Biochemist: The target is a DUF4307 domain-containing protein from an unclassified Brachybacterium, possibly just one domain of it.

Target sequence: MFVAIVIVVGLFVAREEVRYDVLAYNHLASDRIGVDFVVTMAPGTEATCRIQAMNEGRAQVGFVETTIPAQTERRTAHHVEISTQGEAVSAEVVGCTVG

Starting minibinder: SYLEEMMESYLEEGDYEKLAEAFKEIPGYSADNAAVYFDATQDAAENGETKIAKFLIARVVNAN

The predicted pose of the binder on its target:
């Protein structure tokens, strides 16, 4: 009982986390990839998201941090462009944090 | 743009066949990229997220 209560309380404390998903990405050039992603957070929250691009070997070849200003809607779409060292084959959001 | 408005009209009508063809006609996009953006746009629309679907259309049409 006590351990379950601690776990549930921990989940409630984490409720203000920024959620994120990649919608799509596309090559813009041999050294540049565009990423479209969705952020889900309480309206009025400002967040910083970190996005990376990876090559065929799953190594990071590009990285960007972007600030998402406060939104009036809970779920909003955003675009970033990442300069890469070599050709990227994919991109993902590493994480988003409040602030 | 006129193309963006046509694609949004297809989206609202649920004419995903015409929408998919419109994505393929955008200059500078490969067939693979067009398919990725179409799938994402259709998924957003089917989940009732029309603003996200229109965002993706605008990104593709105005990416130059």
């Amino acid at each position: 009982m006590f351990v379950a209560i601690v776990i549930v309380v921990g989940l409630f404390v984490a409720r203000e986390e920024v959620r994120y998903d990649v919608l799509a990405y596309n090559h813009l050039a041999s050294d540049r990839i565009g990423v479209d992603f969705v952020v889900t957070m309480a309206p009025g929250t400002e967040a910083t998201c970190r996005i990376q691009a990876m090559n065929e070997g799953r190594a990071q070849v590009g990285f960007v941090e972007t600030t998402i200003p406060a939104q009036t809607e809970r779920r909003t779409a955003h675009h970033v462009e990442i300069s890469t060292q070599g050709e990227a084959v994919s991109a993902e959001v590493v994480g988003c944090t409040v602030g | 743009s006129y193309l963006e408005e046509m694609m949004e009209s297809y989206l609202e009508e649920g004419d995903y066949e015409k929408l998919a063809e419109a994505f393929k006609e955008i200059p500078g996009y490969s067939a693979d990229n067009a398919a990725v953006y179409f799938d994402a746009t259709q998924d957003a629309a089917e989940n009732g997220e029309t603003k996200i679907a229109k965002f993706l259309i605008a990104r593709v049409v105005n990416a130059n």

Structural biologist: All the structures and binding effects here are computed rather than measured, and they could be mistaken.

Biochemist: The first substitution is p.Arg59Tyr, in the binder's fourth helix. The arginine makes a salt bridge with target Asp36, and both packs and hydrogen-bonds against target His79. Would the variant be a stronger or a weaker candidate?

Structural biologist: Weaker, the prediction suggests, with no reliable binding pose. A rigid ring may fit this polar spot less well than a flexible chain. The starting design remains our template, the best so far.

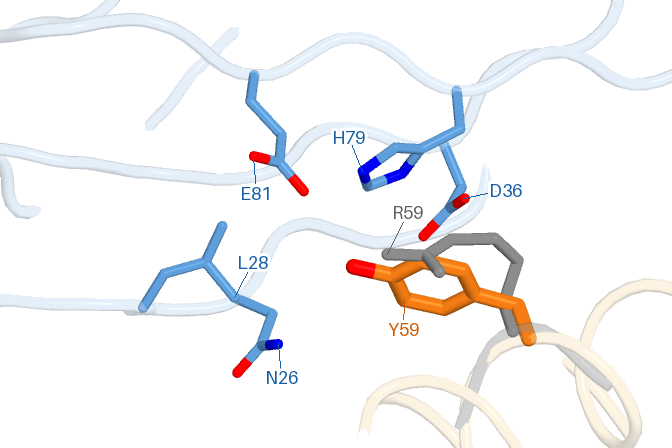
Binder p.Arg59Tyr near target Asp36 and His79, with the old side chain gray, the new one orange and target residues blue. Dashes in these pictures mark polar contacts in a single prediction; some don't hold up in repeat predictions, and the text doesn't count them.

Biochemist: Up, down or flat: how does p.Arg59Glu, replacing that same arginine, affect predicted binding?

Structural biologist: About flat, so the template stays. Glutamate brings a like charge close to target Asp36, yet packs against it and retains both the packing and hydrogen bonding with His79. The salt bridge therefore looks dispensable.

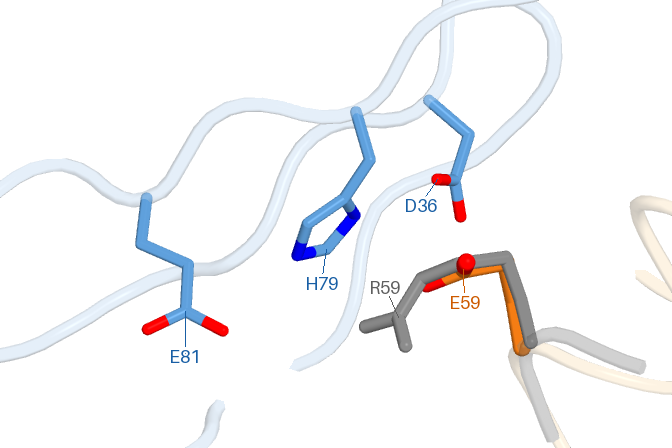
Binder p.Arg59Glu beside target Asp36, His79 and Glu81.

Biochemist: Also in helix four, Phe55 rests on target Asp36, Ala77 and His78. Is p.Phe55Tyr harmful or helpful?

Structural biologist: Helpful, by prediction, and it enters the template. The ring keeps its packing, while the residue gains hydrogen bonds to target Asp36 and the backbone of His78 and His79. The added hydroxyl probably satisfies polar groups that phenylalanine could only cover, outweighing binder Ile52's lost contact with target Ala77.

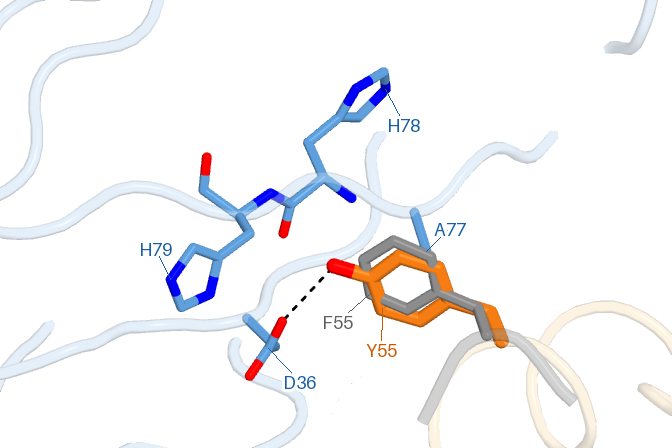
Binder p.Phe55Tyr with target Asp36, Ala77, His78 and His79.

Biochemist: This round combines p.Asn33Asp and p.Glu49Trp. Asn33, in helix three, touches target Asn26; Glu49, in a loop, packs and forms a salt bridge with target Arg75. A stronger or a weaker candidate?

Structural biologist: Much stronger in the model, and both carry forward. Asp33 still touches Asn26 and adds hydrogen bonds to target His27, including its backbone. Trp49 gives up the salt bridge but lies against Arg75, a favorable partner for aromatic rings. Binder Tyr37 also reaches target Tyr25, and Ile52 regains Ala77. Either substitution, or both, could account for the gain.

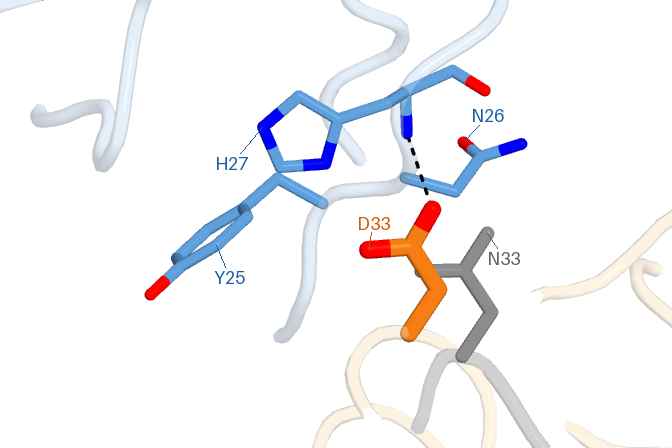
Binder p.Asn33Asp near target Tyr25, Asn26 and His27.

Biochemist: Tyr37, in helix three, covers target Ala24, Tyr25, Asn26 and Asp36, hydrogen-bonding to Asn26 and Asp36. Is predicted binding up, down or flat with p.Tyr37Leu?

Structural biologist: Sharply down, with no dependable pose, so we keep tyrosine. Leucine has neither the broad ring nor the hydroxyl, which together seem to span these target strands.

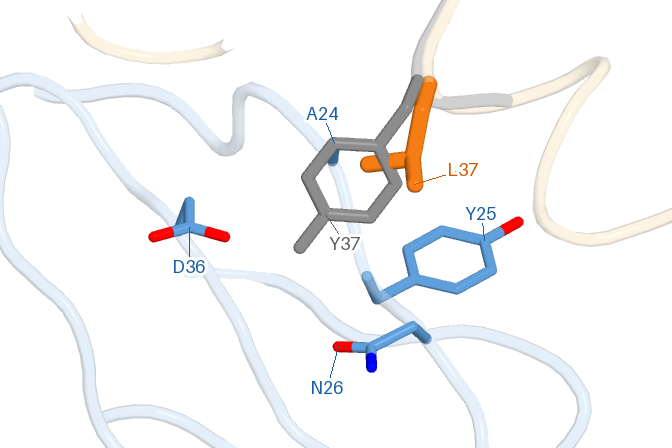
Binder p.Tyr37Leu overlaid on the template's pose, near target Ala24, Tyr25, Asn26 and Asp36.

Biochemist: Is p.Tyr55Leu with p.Arg59Lys harmful or helpful? Tyr55 hydrogen-bonds to target Asp36 and packs there and on Ala77; Arg59 pairs with Asp36 and touches His79.

Structural biologist: Very harmful, the prediction says, and neither is kept. The binder finds no convincing placement. Leucine lacks the hydroxyl, and lysine keeps the charge without arginine's flat, hydrogen-bonding tip, but their effects can't be separated.

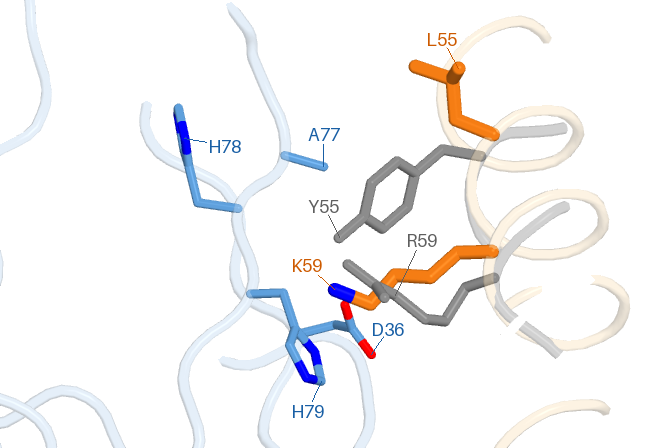
Binder p.Tyr55Leu and p.Arg59Lys overlaid on the template's pose, near target Asp36, Ala77 and His79.

Biochemist: Ala40, in helix three, only grazes target Leu23 and Ala24. Would p.Ala40Pro make a stronger or a weaker candidate?

Structural biologist: Far weaker, as modelled, with no trustworthy pose. Proline lacks the backbone hydrogen a helix needs and may distort the one carrying binder Asp33 and Tyr37. Alanine stays.

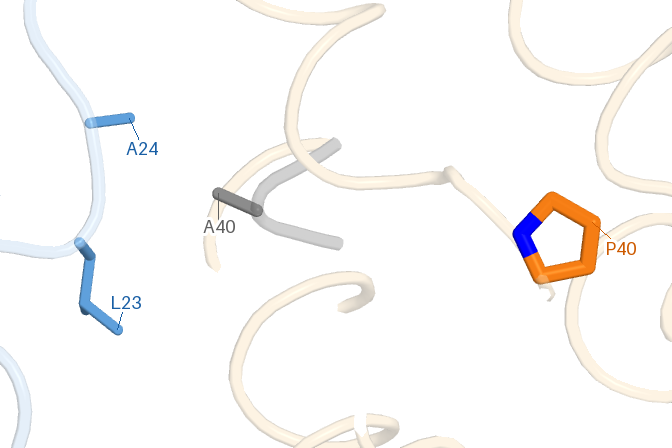
Binder p.Ala40Pro overlaid on the template's pose, beside target Leu23 and Ala24.

Biochemist: And p.Ala40Leu, at that same light contact: up, down or flat?

Structural biologist: Predicted binding is far down, again without a settled pose, and the template stands. Leucine suits helices, so the likelier problem here is too little room.

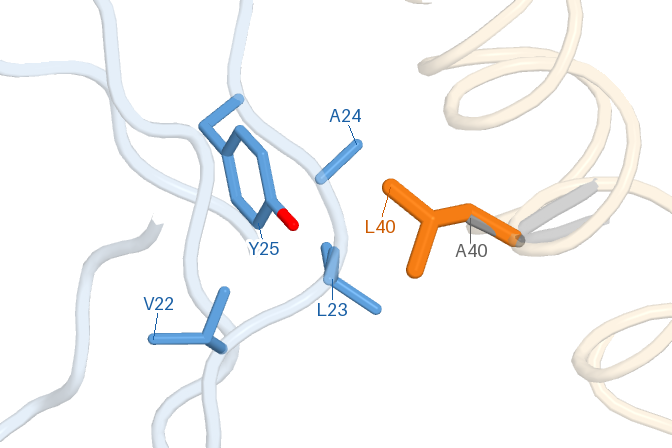
Binder p.Ala40Leu overlaid on the template's pose, along target Val22 to Tyr25.

Biochemist: Binder Val36, also in helix three, sits against target Ala24. Is p.Val36Gly harmful or helpful?

Structural biologist: Helpful, according to the model, and it joins the template. Glycine hardly reaches Ala24. Binder Arg59 now packs on target Asp36, while Tyr37 loses its hydrogen bond to target Asn26. Removing bulk might let the helix settle better, but the contacts don't really explain the gain.

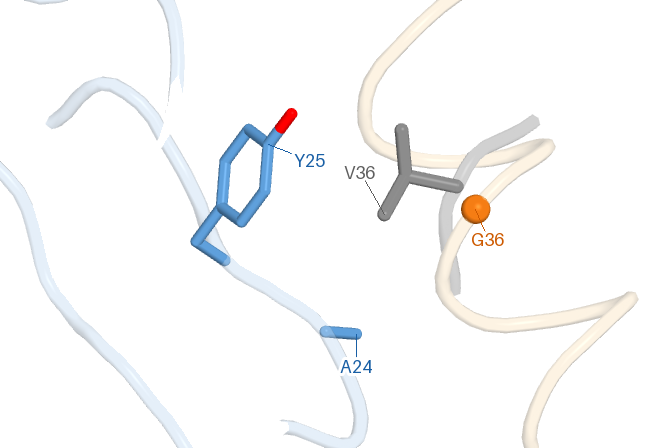
Binder p.Val36Gly near target Ala24 and Tyr25.

Biochemist: In this template, Ala40 packs against target Leu23. Stronger or weaker with p.Ala40Arg?

Structural biologist: Much weaker is the expectation, so it is dropped. No clear pose emerges. A long, charged side chain probably can't fit where a methyl group meets a hydrophobic neighbor.

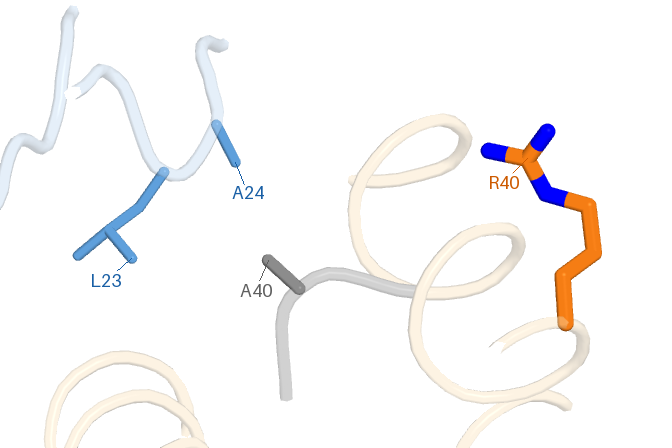
Binder p.Ala40Arg overlaid on the template's pose, beside target Leu23 and Ala24.

Biochemist: Now p.Tyr29Asn with p.Asp33Tyr. Tyr29, in a loop, and Asp33 both touch target Asn26, and Asp33 hydrogen-bonds to His27. Up, down or flat?

Structural biologist: Steeply down in the prediction; neither carries forward. Asn29 makes no lasting contact. Tyr33 packs on Asn26 without the His27 hydrogen bonds, and binder Tyr37 loses target Tyr25. Both substitutions could be loosening this end of the interface.

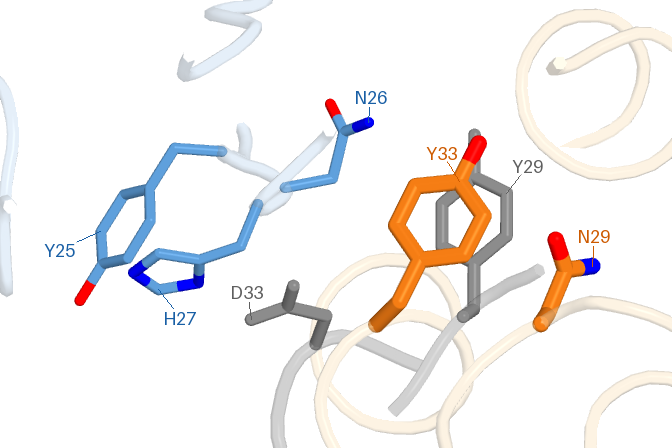
Binder p.Tyr29Asn and p.Asp33Tyr near target Tyr25, Asn26 and His27.

Biochemist: Is p.Lys51Ala with p.Tyr55Trp harmful or helpful? Lys51, in helix four, forms a salt bridge with Glu73 in a target loop. Tyr55 packs on target Asp36, Ala77 and His78, hydrogen-bonding to Asp36 and the His78 backbone.

Structural biologist: Predicted to be very harmful, so the template holds. Ala51 loses touch with the target, and Trp55 extends its packing to His79 but lacks tyrosine's hydrogen bonds. The binder shifts: its Gly28 and Ser30 form backbone hydrogen bonds with target His27 and Tyr25, while Asp33 lets go of Asn26 and His27. The new contacts apparently don't compensate, though neither substitution can be singled out.

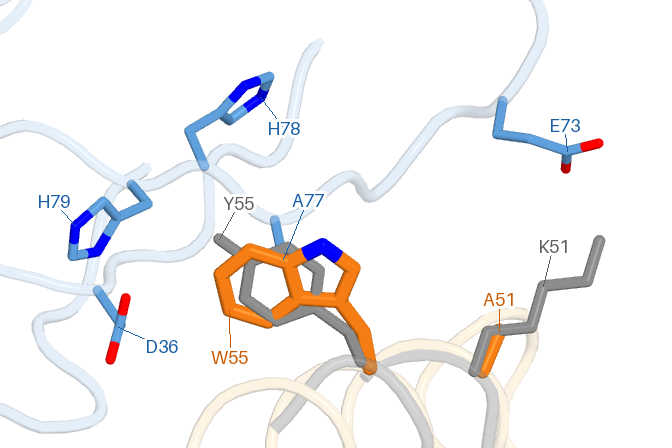
Binder p.Lys51Ala and p.Tyr55Trp with target Asp36, Glu73 and Ala77 to His79.

Biochemist: Would p.Tyr55Asp alone, replacing that same ring and hydroxyl, be stronger or weaker?

Structural biologist: Weaker, the model indicates, and tyrosine stays. Aspartate only brushes target Ala77, and binder Lys51 loses its salt bridge, although Leu56 gains contact with target Asp36 and Arg59 hydrogen-bonds to His79. Polarity alone seems insufficient without the ring's reach and packing.

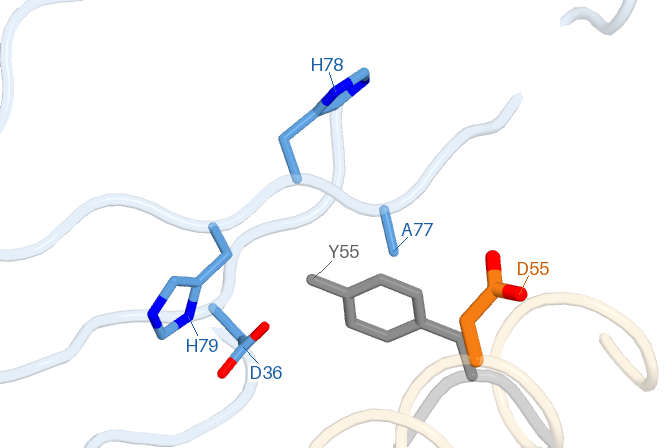
Binder p.Tyr55Asp near target Asp36 and Ala77 to His79.

Biochemist: Tyr37 still lies across target Ala24 to Asn26, and packs and hydrogen-bonds with Asp36. Up, down or flat for p.Tyr37Asp?

Structural biologist: Computed binding is far down, with no credible pose, and we leave it behind. As with leucine, the ring and hydroxyl are gone; aspartate may also be repelled by target Asp36.

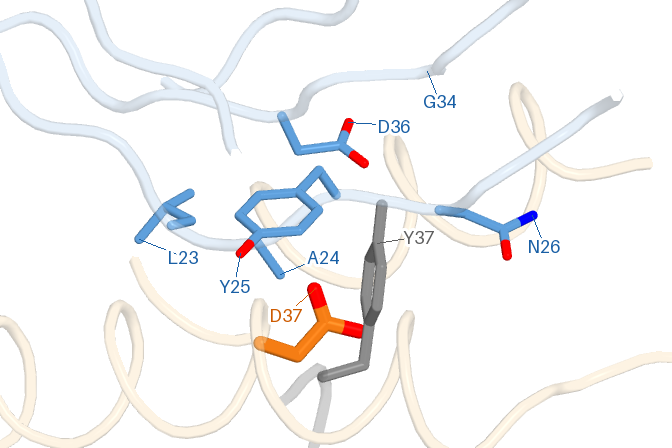
Binder p.Tyr37Asp overlaid on the template's pose, near target Leu23 to Asn26 and Asp36.

Biochemist: Is p.Tyr29Asn on its own harmful or helpful, given that the tyrosine rests on target Asn26?

Structural biologist: Harmful, by prediction, and not kept. Asparagine scarcely meets Asn26, suggesting the ring supplies useful packing. Binder Tyr37 and Arg59 gain hydrogen bonds to target Asn26 and His79 respectively, while Arg59 loses its packing on Asp36. The decline is milder than with p.Asp33Tyr alongside, so that substitution probably carried its own cost.

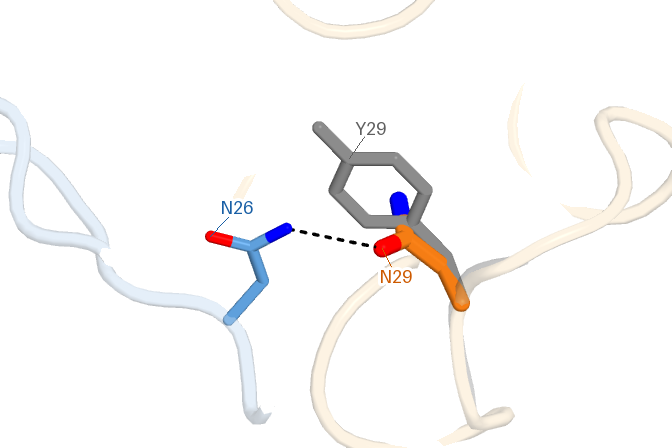
Binder p.Tyr29Asn beside target Asn26.

Biochemist: Take p.Asp33Gln with p.Arg59His. Asp33 engages target Asn26 and His27; Arg59 packs on target Asp36 and His79 and forms its salt bridge. Stronger or weaker?

Structural biologist: Far weaker in the prediction, with no firm pose, so neither stays. Glutamine may be too long for aspartate's hydrogen bonds, and histidine too short and rigid to replace arginine. Either could be responsible.

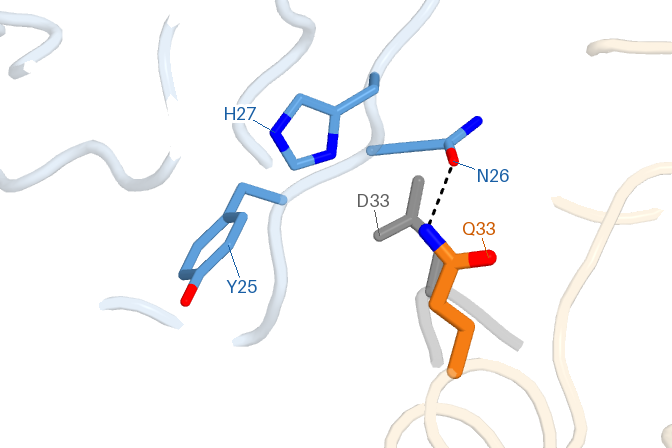
Binder p.Asp33Gln near target Tyr25, Asn26 and His27.

Biochemist: What of p.Asp33Lys with p.Ala40Ser, changing the contacts with target Asn26 and His27 and with Leu23: up, down or flat?

Structural biologist: Well down, as computed, and the template is unchanged. The pose becomes uncertain. Lysine can't accept hydrogen bonds through its side chain as aspartate does, and serine puts a hydroxyl beside hydrophobic Leu23. This round doesn't show whether serine alone would be tolerated.

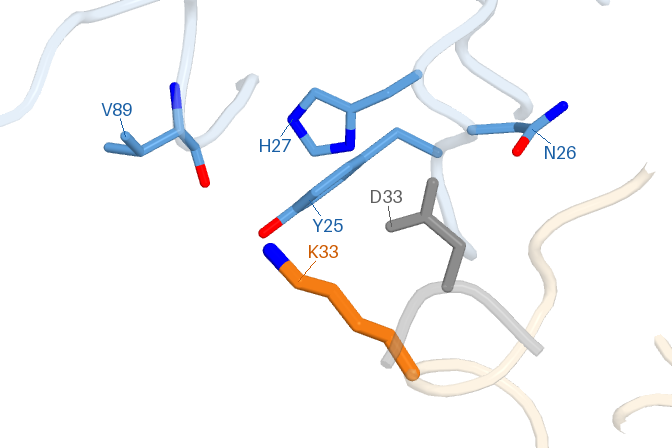
Binder p.Asp33Lys overlaid on the template's pose, near target Tyr25 to His27 and Val89.

Biochemist: Is p.Tyr37Glu with p.Arg59Val harmful or helpful? Both original residues engage target Asp36, with Tyr37 also covering Ala24 to Asn26 and Arg59 touching His79.

Structural biologist: Very harmful in the model, leaving no reliable pose, and neither is adopted. Losing Tyr37 could be enough, judging from the earlier rounds, but short, nonpolar valine may contribute too.

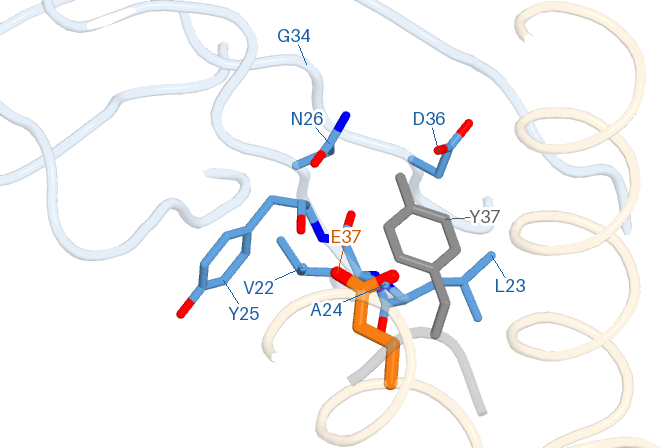
Binder p.Tyr37Glu overlaid on the template's pose, near target Val22 to Asn26 and Asp36.

Biochemist: Which design comes out best overall?

Structural biologist: The template carrying p.Asn33Asp, p.Val36Gly, p.Glu49Trp and p.Phe55Tyr. It is predicted to bind far better than the start, and its interface is modelled with confidence.

Final minibinder: SYLEEMMESYLEEGDYEKLAEAFKEIPGYSADDAAGYFDATQDAAENGWTKIAKYLIARVVNAN

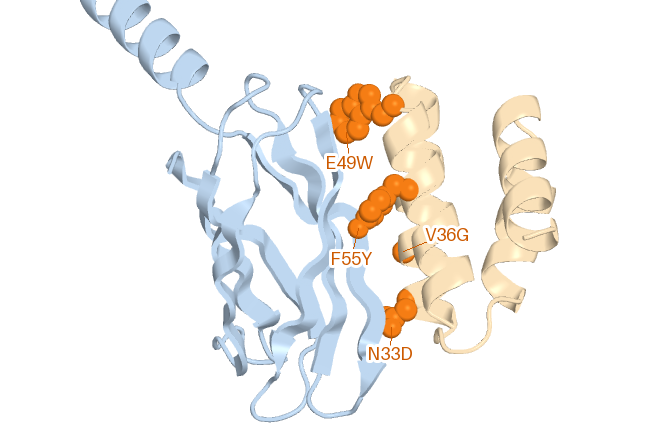
The final complex, with the target pale blue, the binder pale orange and side chains that differ from the start as orange spheres.

Biochemist: So what does this target want from a binder?

Structural biologist: The predictions favor two helices laid over its strands, presenting tyrosines at binder positions 37 and 55. Both combine ring packing with hydrogen bonding to target Asp36. Toward target Asn26 and His27, they favor an aromatic ring at 29 and a short hydrogen-bond acceptor, aspartate, at 33. Tryptophan at 49 against target Arg75 belongs to the best design, though its benefit was never isolated.

Binder positions 36 and 40 seem to need small side chains, glycine and alanine respectively. Position 59 appears to suit a long, flexible, polar residue, either arginine or glutamate. Binder Lys51 pairs with target Glu73, and Ile52 and Leu56 pack on target Leu23, but none of these was tested alone.

The predictions argue against replacing the tyrosines at 29, 37 or 55, putting bulk or proline at 40, or placing tyrosine at 59. Giving up Asp33 also looks costly, although that evidence comes from paired substitutions.